Mutating a nanobody against Clostridium GTP cyclohydrolase 1 type 2

Target sequence: MNYTKVKFEIYLPFDFVEKLREGINRTGALTVGKYDNCISITEVSGYYRPLKGSDPYLGKANSLSIQKEAKMEFTCSKDLALEVINVIKNIHPYEEPVYNIIPVIN

Starting nanobody: QVQLVESGGGLVQAGGSLRLSCAASGFTLSSASTYWYRQAPGKEREWVAAIYRVRGNIEYADSVKGRFTISRDNAKNTVYLQMNSLKPEDTAVYYCYVINSDIYWGQGTQVTVSA

Folding the sequences together gives this model.
């Protein structure tokens, strides 16, 4: 089955939600009909343990950390996926941002 | 064959102005999103400005808002970065970065701002 759209799921600190939303909206990726800025935000608890040799800004090496994060979700044309990825990398505060891109049929 | 050629860099005193150009061949810039990046010595490459293919929307990094202006001349297939009120902190190699179905980088042009 062919697809023309993808869903983004992006995990980020709440402080950066508005900046990322604005940046992604400028690509045209958040437009649905006559509305733009179309996203959903969910609060999640992020679990991780920094391993030996890491340089954690948050948490302690070799200790489990639990951090509140935003999960941003939206669907866009697959033709815009590369641009959205570039915006995430430019705006997201982490050097290695966590996000998923999922083919969808809707 | 796709090529991106930056030009317009140079040495300028603080408070001065320069206009950078990114000329493309092998594809049309109006069908692509164009970004300016810069890399100062010993620093990571950072985004400066964008002009998107969708509606030509424009975005700037906070550090350059109000001082830099990105624009596109479709007849010349060229994107410009007008840099005003330059500061020593703007000293970097400036790169053109283009996204369509693929990603392309220019070779860069040096901008040096003296105190």
């Amino acid at each position: 089955m062919n697809y023309t759209k993808v869903k983004f799921e992006i995990y980020l600190p709440f402080d950066f939600v508005e900046k990322l939303r604005e940046g992604i909206n400028r690509t045209g990726a958040l437009t649905v009909g006559k509305y733009d800025n179309c996203i959903s935000i969910t609060e999640v608890s992020g679990y991780y343990r920094p391993l030996k040799g890491s340089d954690p800004y948050l948490g302690k090496a070799n200790s489990l950390s639990i951090q509140k994060e935003a999960k941003m979700e939206f669907t866009c044309s697959k033709d815009l996926a590369l641009e959205v990825i570039n915006v995430i990398k430019n705006i997201h505060p982490y050097e290695e941002p966590v996000y998923n891109i999922i083919p969808v049929i809707n | 064959q796709v090529q991106l050629v930056e030009s317009g860099g140079g040495l300028v005193q603080a408070g001065g102005s320069l206009r950078l150009s990114c000329a493309a061949s092998g594809f049309t810039l109006s069908s692509a999103s164009t970004y300016w990046y810069r890399q100062a010595p010993g620093k990571e490459r950072e985004w400066v400005a964008a002009i998107y293919r969708v509606r030509g929307n424009i975005e700037y990094a906070d550090s350059v808002k109000g001082r830099f202006t990105i624009s596109r001349d479709n007849a010349k297939n060229t994107v410009y970065l007008q840099m005003n009120s330059l500061k020593p902190e703007d000293t970097a190699v400036y790169y053109c970065y283009v996204i369509n179905s693929d990603i392309y980088w220019g070779q860069g042009t040096q901008v040096t701002v003296s105190a």

The site was mostly helical, taking in target K19, G23, N25, R26 and T27 on one stretch and D79, L80, L82, E83, N86, V87 and N90 on another, plus loop residues G28 and T31. Numbering is sequential along each chain, with no antibody scheme. All structures and effects here were computed rather than measured, so real binding may differ. Each mutant was built on the running best and compared with it.

1. N57R replaced a CDR2 asparagine that lay against target R26 and hydrogen-bonded to its backbone. It rendered the binder far less potent in the prediction. No reliable pose emerged, possibly because the long, positive side chain was repelled by R26.

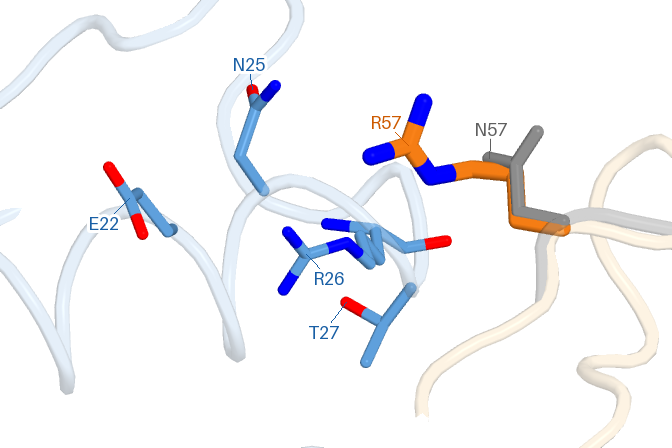
N57R overlaid on the earlier pose near target E22, N25, R26 and T27, with the old side chain gray, the new one orange and target residues blue. These views use one predicted model apiece and draw its polar contacts as dashes; the description keeps to bonds found in a majority of the models.

2. V54S changed a CDR2 valine resting on target T27 and G28. For predicted binding, it was detrimental. The model could not place the binder confidently; serine probably lacked the nonpolar bulk to cover that patch.

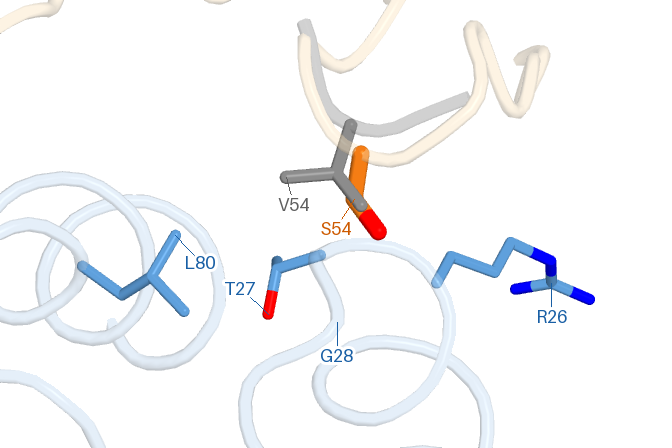
V54S near target R26, T27, G28 and L80.

3. Y52F+N57T+I99V altered CDR2 Y52, which packed against target R26, T27 and V87, along with N57 at target R26 and CDR3 I99 at target E83 and N86. With these in place, predicted binding fell sharply. The pose was uncertain, and the loss could not be pinned on any one mutation.

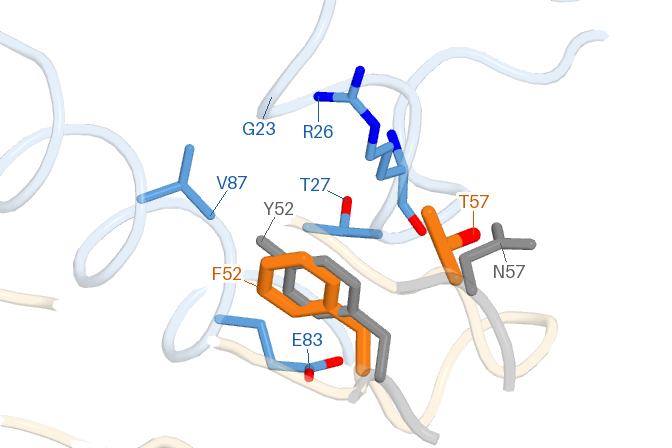
Y52F and N57T overlaid on the earlier pose near target G23, R26, T27, E83 and V87.

4. Y52R swapped the tyrosine spanning target R26, T27 and V87 for arginine. The mutant's modelled grip was much looser than before, with no dependable pose. A flexible cation likely made a poor substitute for a flat ring beside R26.

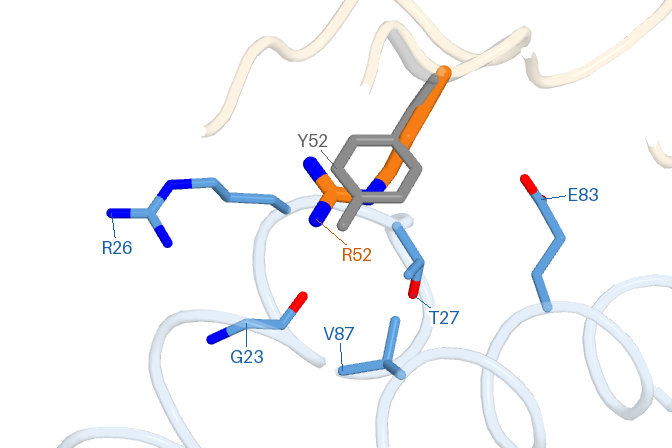
Y52R overlaid on the earlier pose near target G23, R26, T27, E83 and V87.

5. E59L replaced a CDR2 glutamate that touched target R26 and formed a salt bridge with it. This was favorable for predicted binding and became the running best. Leucine packed against target G23 and R26, and the binder's I58 backbone gained a hydrogen bond to R26, although binder Y97 lost contact with target N86. The new packing and backbone bond apparently outweighed the lost charge pair.

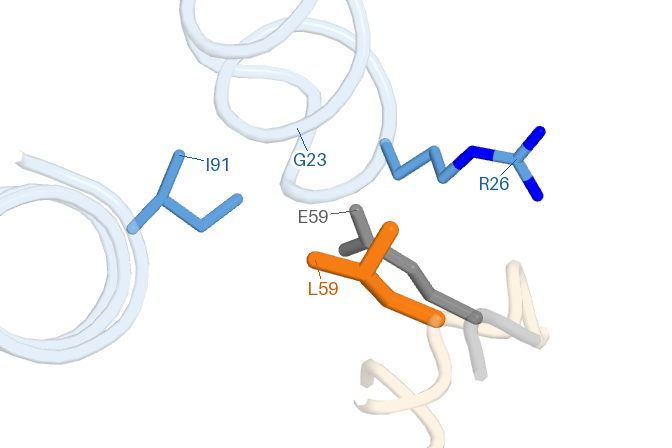
E59L near target G23, R26 and I91.

6. Y35N shrank a CDR1 tyrosine that leaned on target N86. It rendered the binder more potent in the model and was carried forward. Asparagine only grazed target N86 and N90, so the contacts did not explain the gain.

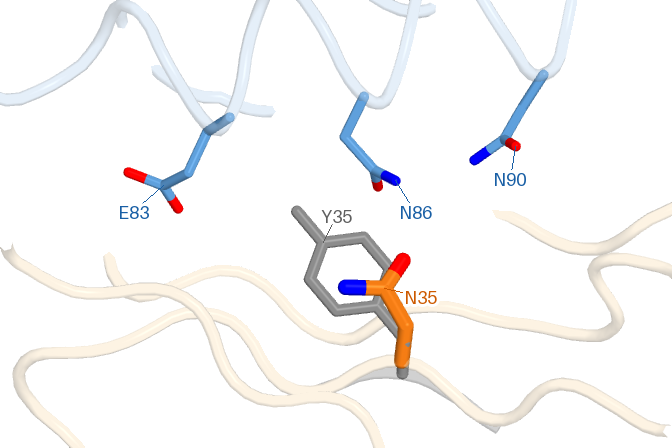
Y35N near target E83, N86 and N90.

7. T28A+N35F+L59D changed CDR1 T28, which had no stable target contact, N35, which skimmed target N86 and N90, and L59, which sat on target G23 and R26. For predicted binding, the combination was beneficial, making it the running best. A28 also lacked steady contact, F35 packed against N86, and D59 restored the R26 salt bridge. Binder Y37 gained packing on N90, while the I58 backbone bond and binder I99's contact with N86 disappeared. No single mutation could take the credit.

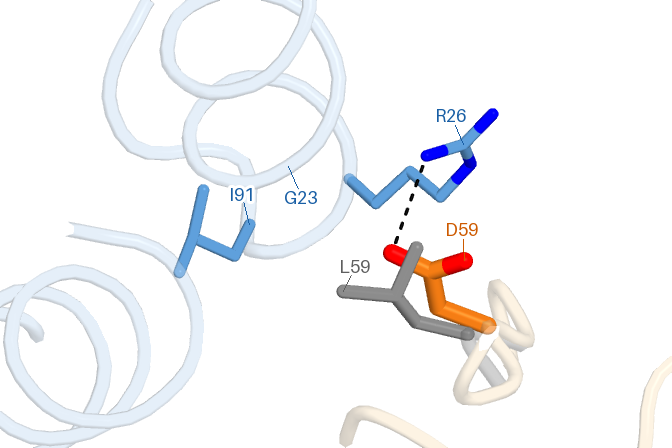
L59D near target G23, R26 and I91.

8. D59R reversed the charge of the aspartate paired with target R26. With it in place, predicted binding dropped steeply. No convincing pose remained, probably because attraction to R26 had turned into repulsion.

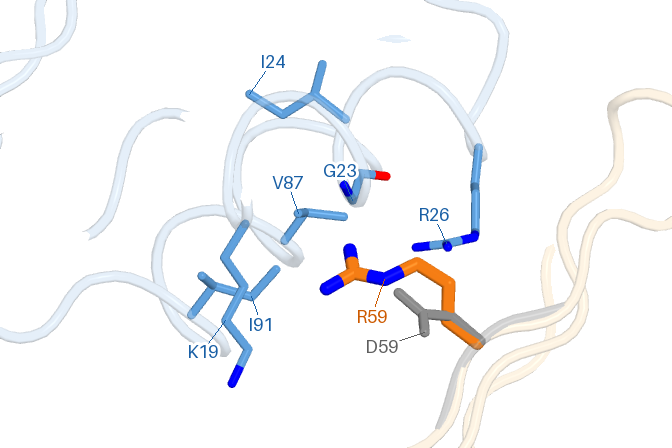
D59R overlaid on the earlier pose near target K19, G23, I24, R26, V87 and I91.

9. R53L replaced a CDR2 arginine that hydrogen-bonded to the target's D79 backbone and formed a salt bridge with its E83. The computed grip was far looser than before, and the binder's placement became uncertain. Leucine could supply neither interaction, which likely explained the loss.

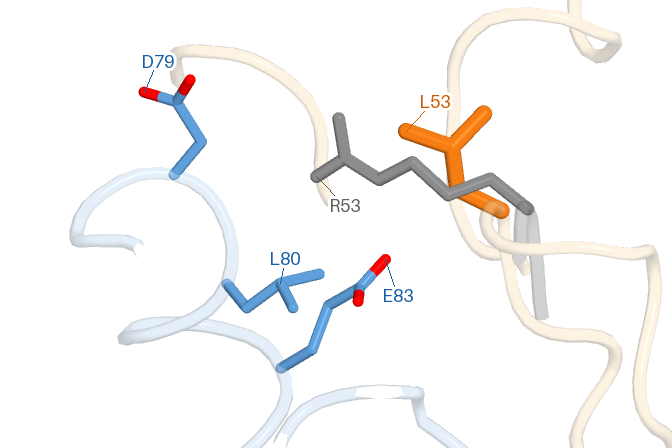
R53L near target D79, L80 and E83.

10. I58S changed a CDR2 isoleucine that just brushed target R26. It was about neutral for predicted binding, so the running best stayed. Serine made similarly slight contact, while binder Y97 gained packing and a hydrogen bond with target N86. This side chain seemed to matter little.

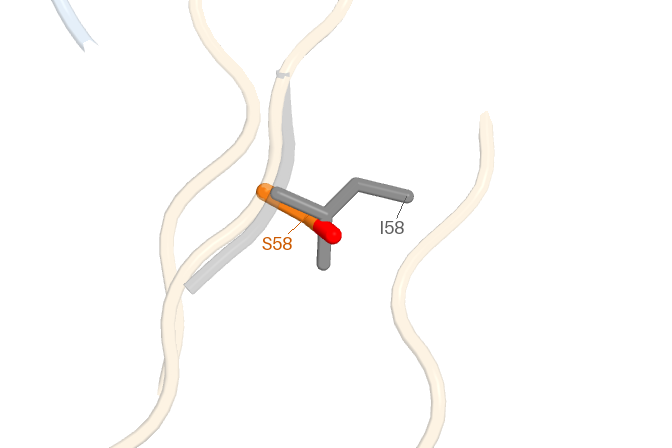
I58S, with no target residue close enough to draw.

11. Y52N put a small amide in place of the ring lying across target R26, T27 and V87. It rendered the binder much less potent in the prediction. The model found no trustworthy pose; asparagine was probably too small and polar to cover that surface.

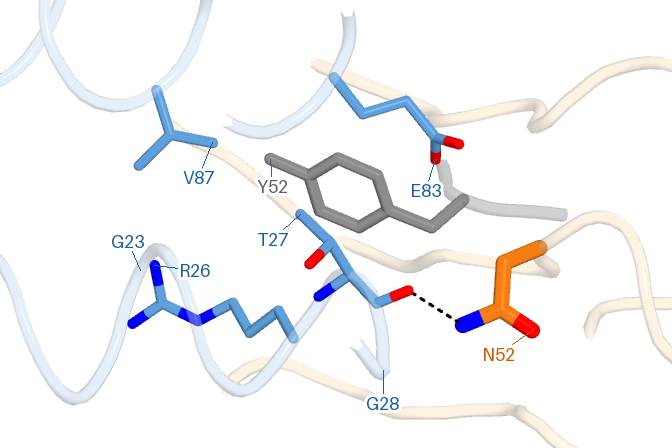
Y52N near target G23, R26, T27, G28, E83 and V87.

12. R53T substituted threonine for the arginine linking target D79 and E83. For predicted binding, it was strongly detrimental, leaving the pose unresolved. Threonine can donate a hydrogen bond, but it presumably lacked the necessary reach and charge.

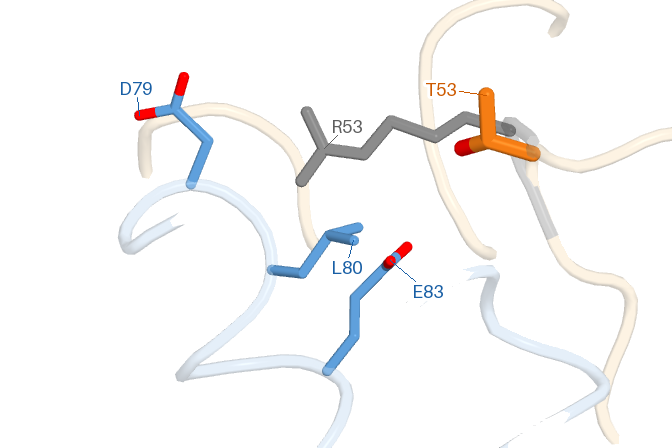
R53T near target D79, L80 and E83.

13. R53A cut the same arginine, the partner of target D79 and E83, down to a methyl group. With it in place, modelled binding fell a long way, again without a credible pose. Since alanine is unlikely to clash, this suggested that losing arginine's interactions was itself the problem.

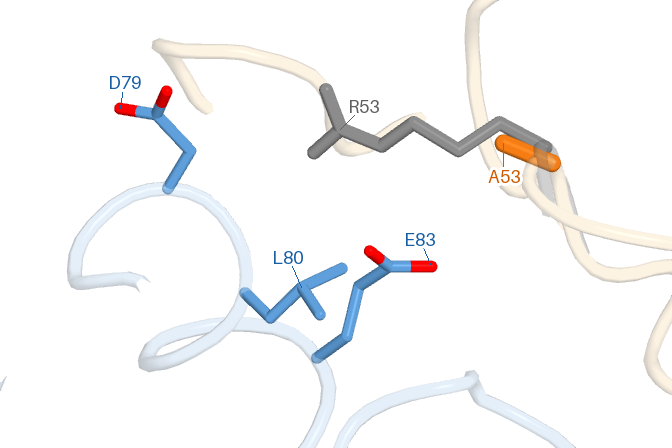
R53A near target D79, L80 and E83.

14. Y52L+R53L+I99V changed the tyrosine on target R26, T27 and V87, the arginine at target D79 and E83, and I99, which now touched target L82 and E83. The predicted grip was much looser than before, and no pose was dependable. R53L had been very damaging alone and may have sufficed, leaving the other effects unknown.

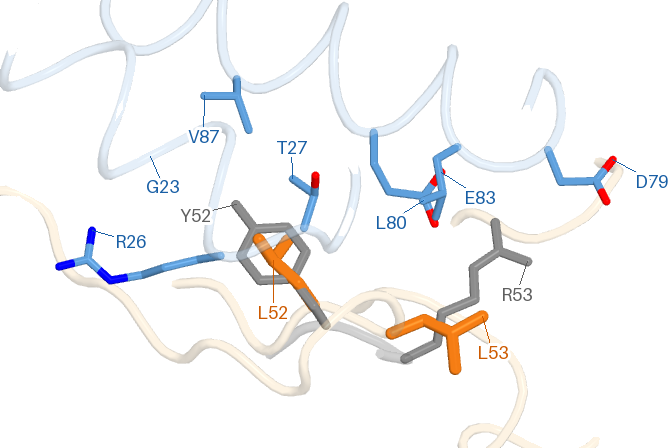
Y52L and R53L overlaid on the earlier pose near target G23, R26, T27, D79, L80, E83 and V87.

15. F35H exchanged the phenyl ring against target N86 for a smaller, polar one. It was highly unfavorable for predicted binding. H35 and binder Y97 hydrogen-bonded to N86, and binder I99 packed against it. However, the binder lost Y37's packing on target N90, I103's on target L82, and D62's salt bridge to target K19. Gains around N86 may have come at the expense of the wider fit.

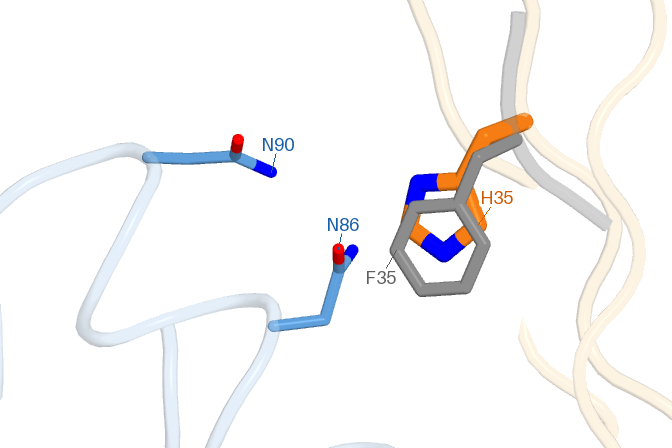
F35H near target N86 and N90.

16. F35N+R55K+D59L changed F35 on target N86, CDR2 R55, which grazed target G28 and T31, and D59, the salt-bridge partner of target R26. Together they rendered the binder far less potent in the model. N35 hydrogen-bonded to N86, K55 had no stable contact, L59 packed against target G23, R26 and I91, and the I58 backbone bond returned. N35 and L59 had each helped earlier, but against different residues and in other backgrounds. The contacts offered no clear explanation, and R55K was never tested alone.

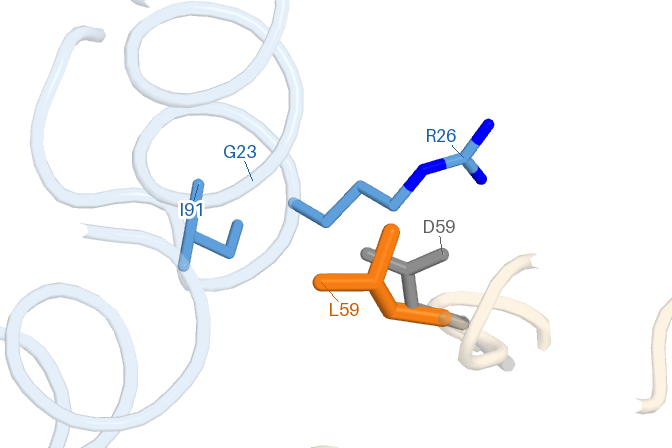
D59L near target G23, R26 and I91.

17. Y52W enlarged the aromatic ring covering target R26, T27 and V87. For predicted binding, it was severely detrimental, and the model settled on no reliable pose. Tryptophan may have been too bulky, suggesting that shape mattered as well as aromaticity.

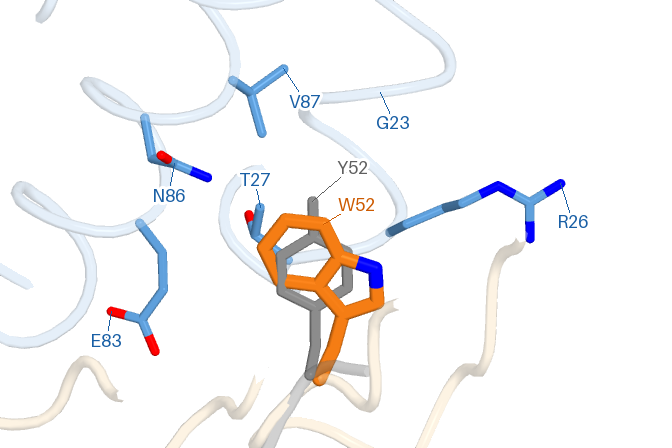
Y52W near target G23, R26, T27, E83, N86 and V87.

The overall best was mutant 7, which differed from the start by T28A+Y35F+E59D. Its predicted binding was far better than the starting nanobody's, although the modelled interface was only moderately confident.

Final nanobody: QVQLVESGGGLVQAGGSLRLSCAASGFALSSASTFWYRQAPGKEREWVAAIYRVRGNIDYADSVKGRFTISRDNAKNTVYLQMNSLKPEDTAVYYCYVINSDIYWGQGTQVTVSA

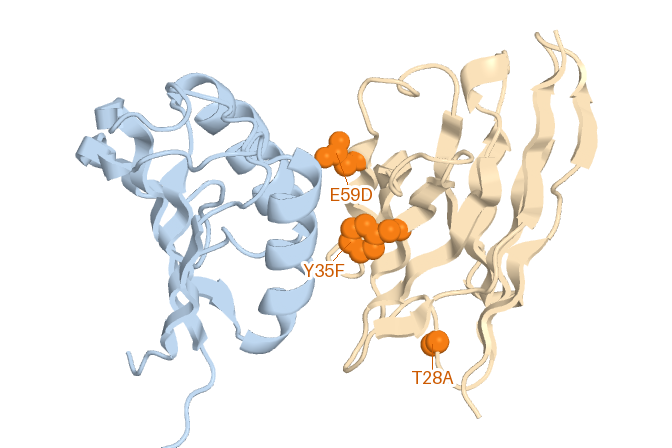
The final complex, with the target pale blue, the binder pale orange and side chains differing from the start as orange spheres.

For this target, the predictions favored a closely fitted CDR2. That meant tyrosine at 52 across target R26, T27 and V87, arginine at 53 reaching target D79 and E83, nonpolar valine at 54 over target T27 and G28, and asparagine at 57 bonding to the R26 backbone. Position 59 could meet R26 with either an acid or leucine, with aspartate in the best design, while 58 tolerated serine.

Along the other helix, the best design placed phenylalanine at 35 against target N86. Support came from binder S33 hydrogen-bonding to target E83, Y37 to target N86 and N90, and W47, I99 and I103 packing nearby, with D62 pairing with target K19. None of those supporting residues was mutated alone.

The predictions argued against arginine at 52, 57 or 59 beside target R26, replacing R53, substantially resizing Y52, serine at 54 and histidine at 35. Extra hydrogen bonds to target N86 were no guarantee of better predicted binding.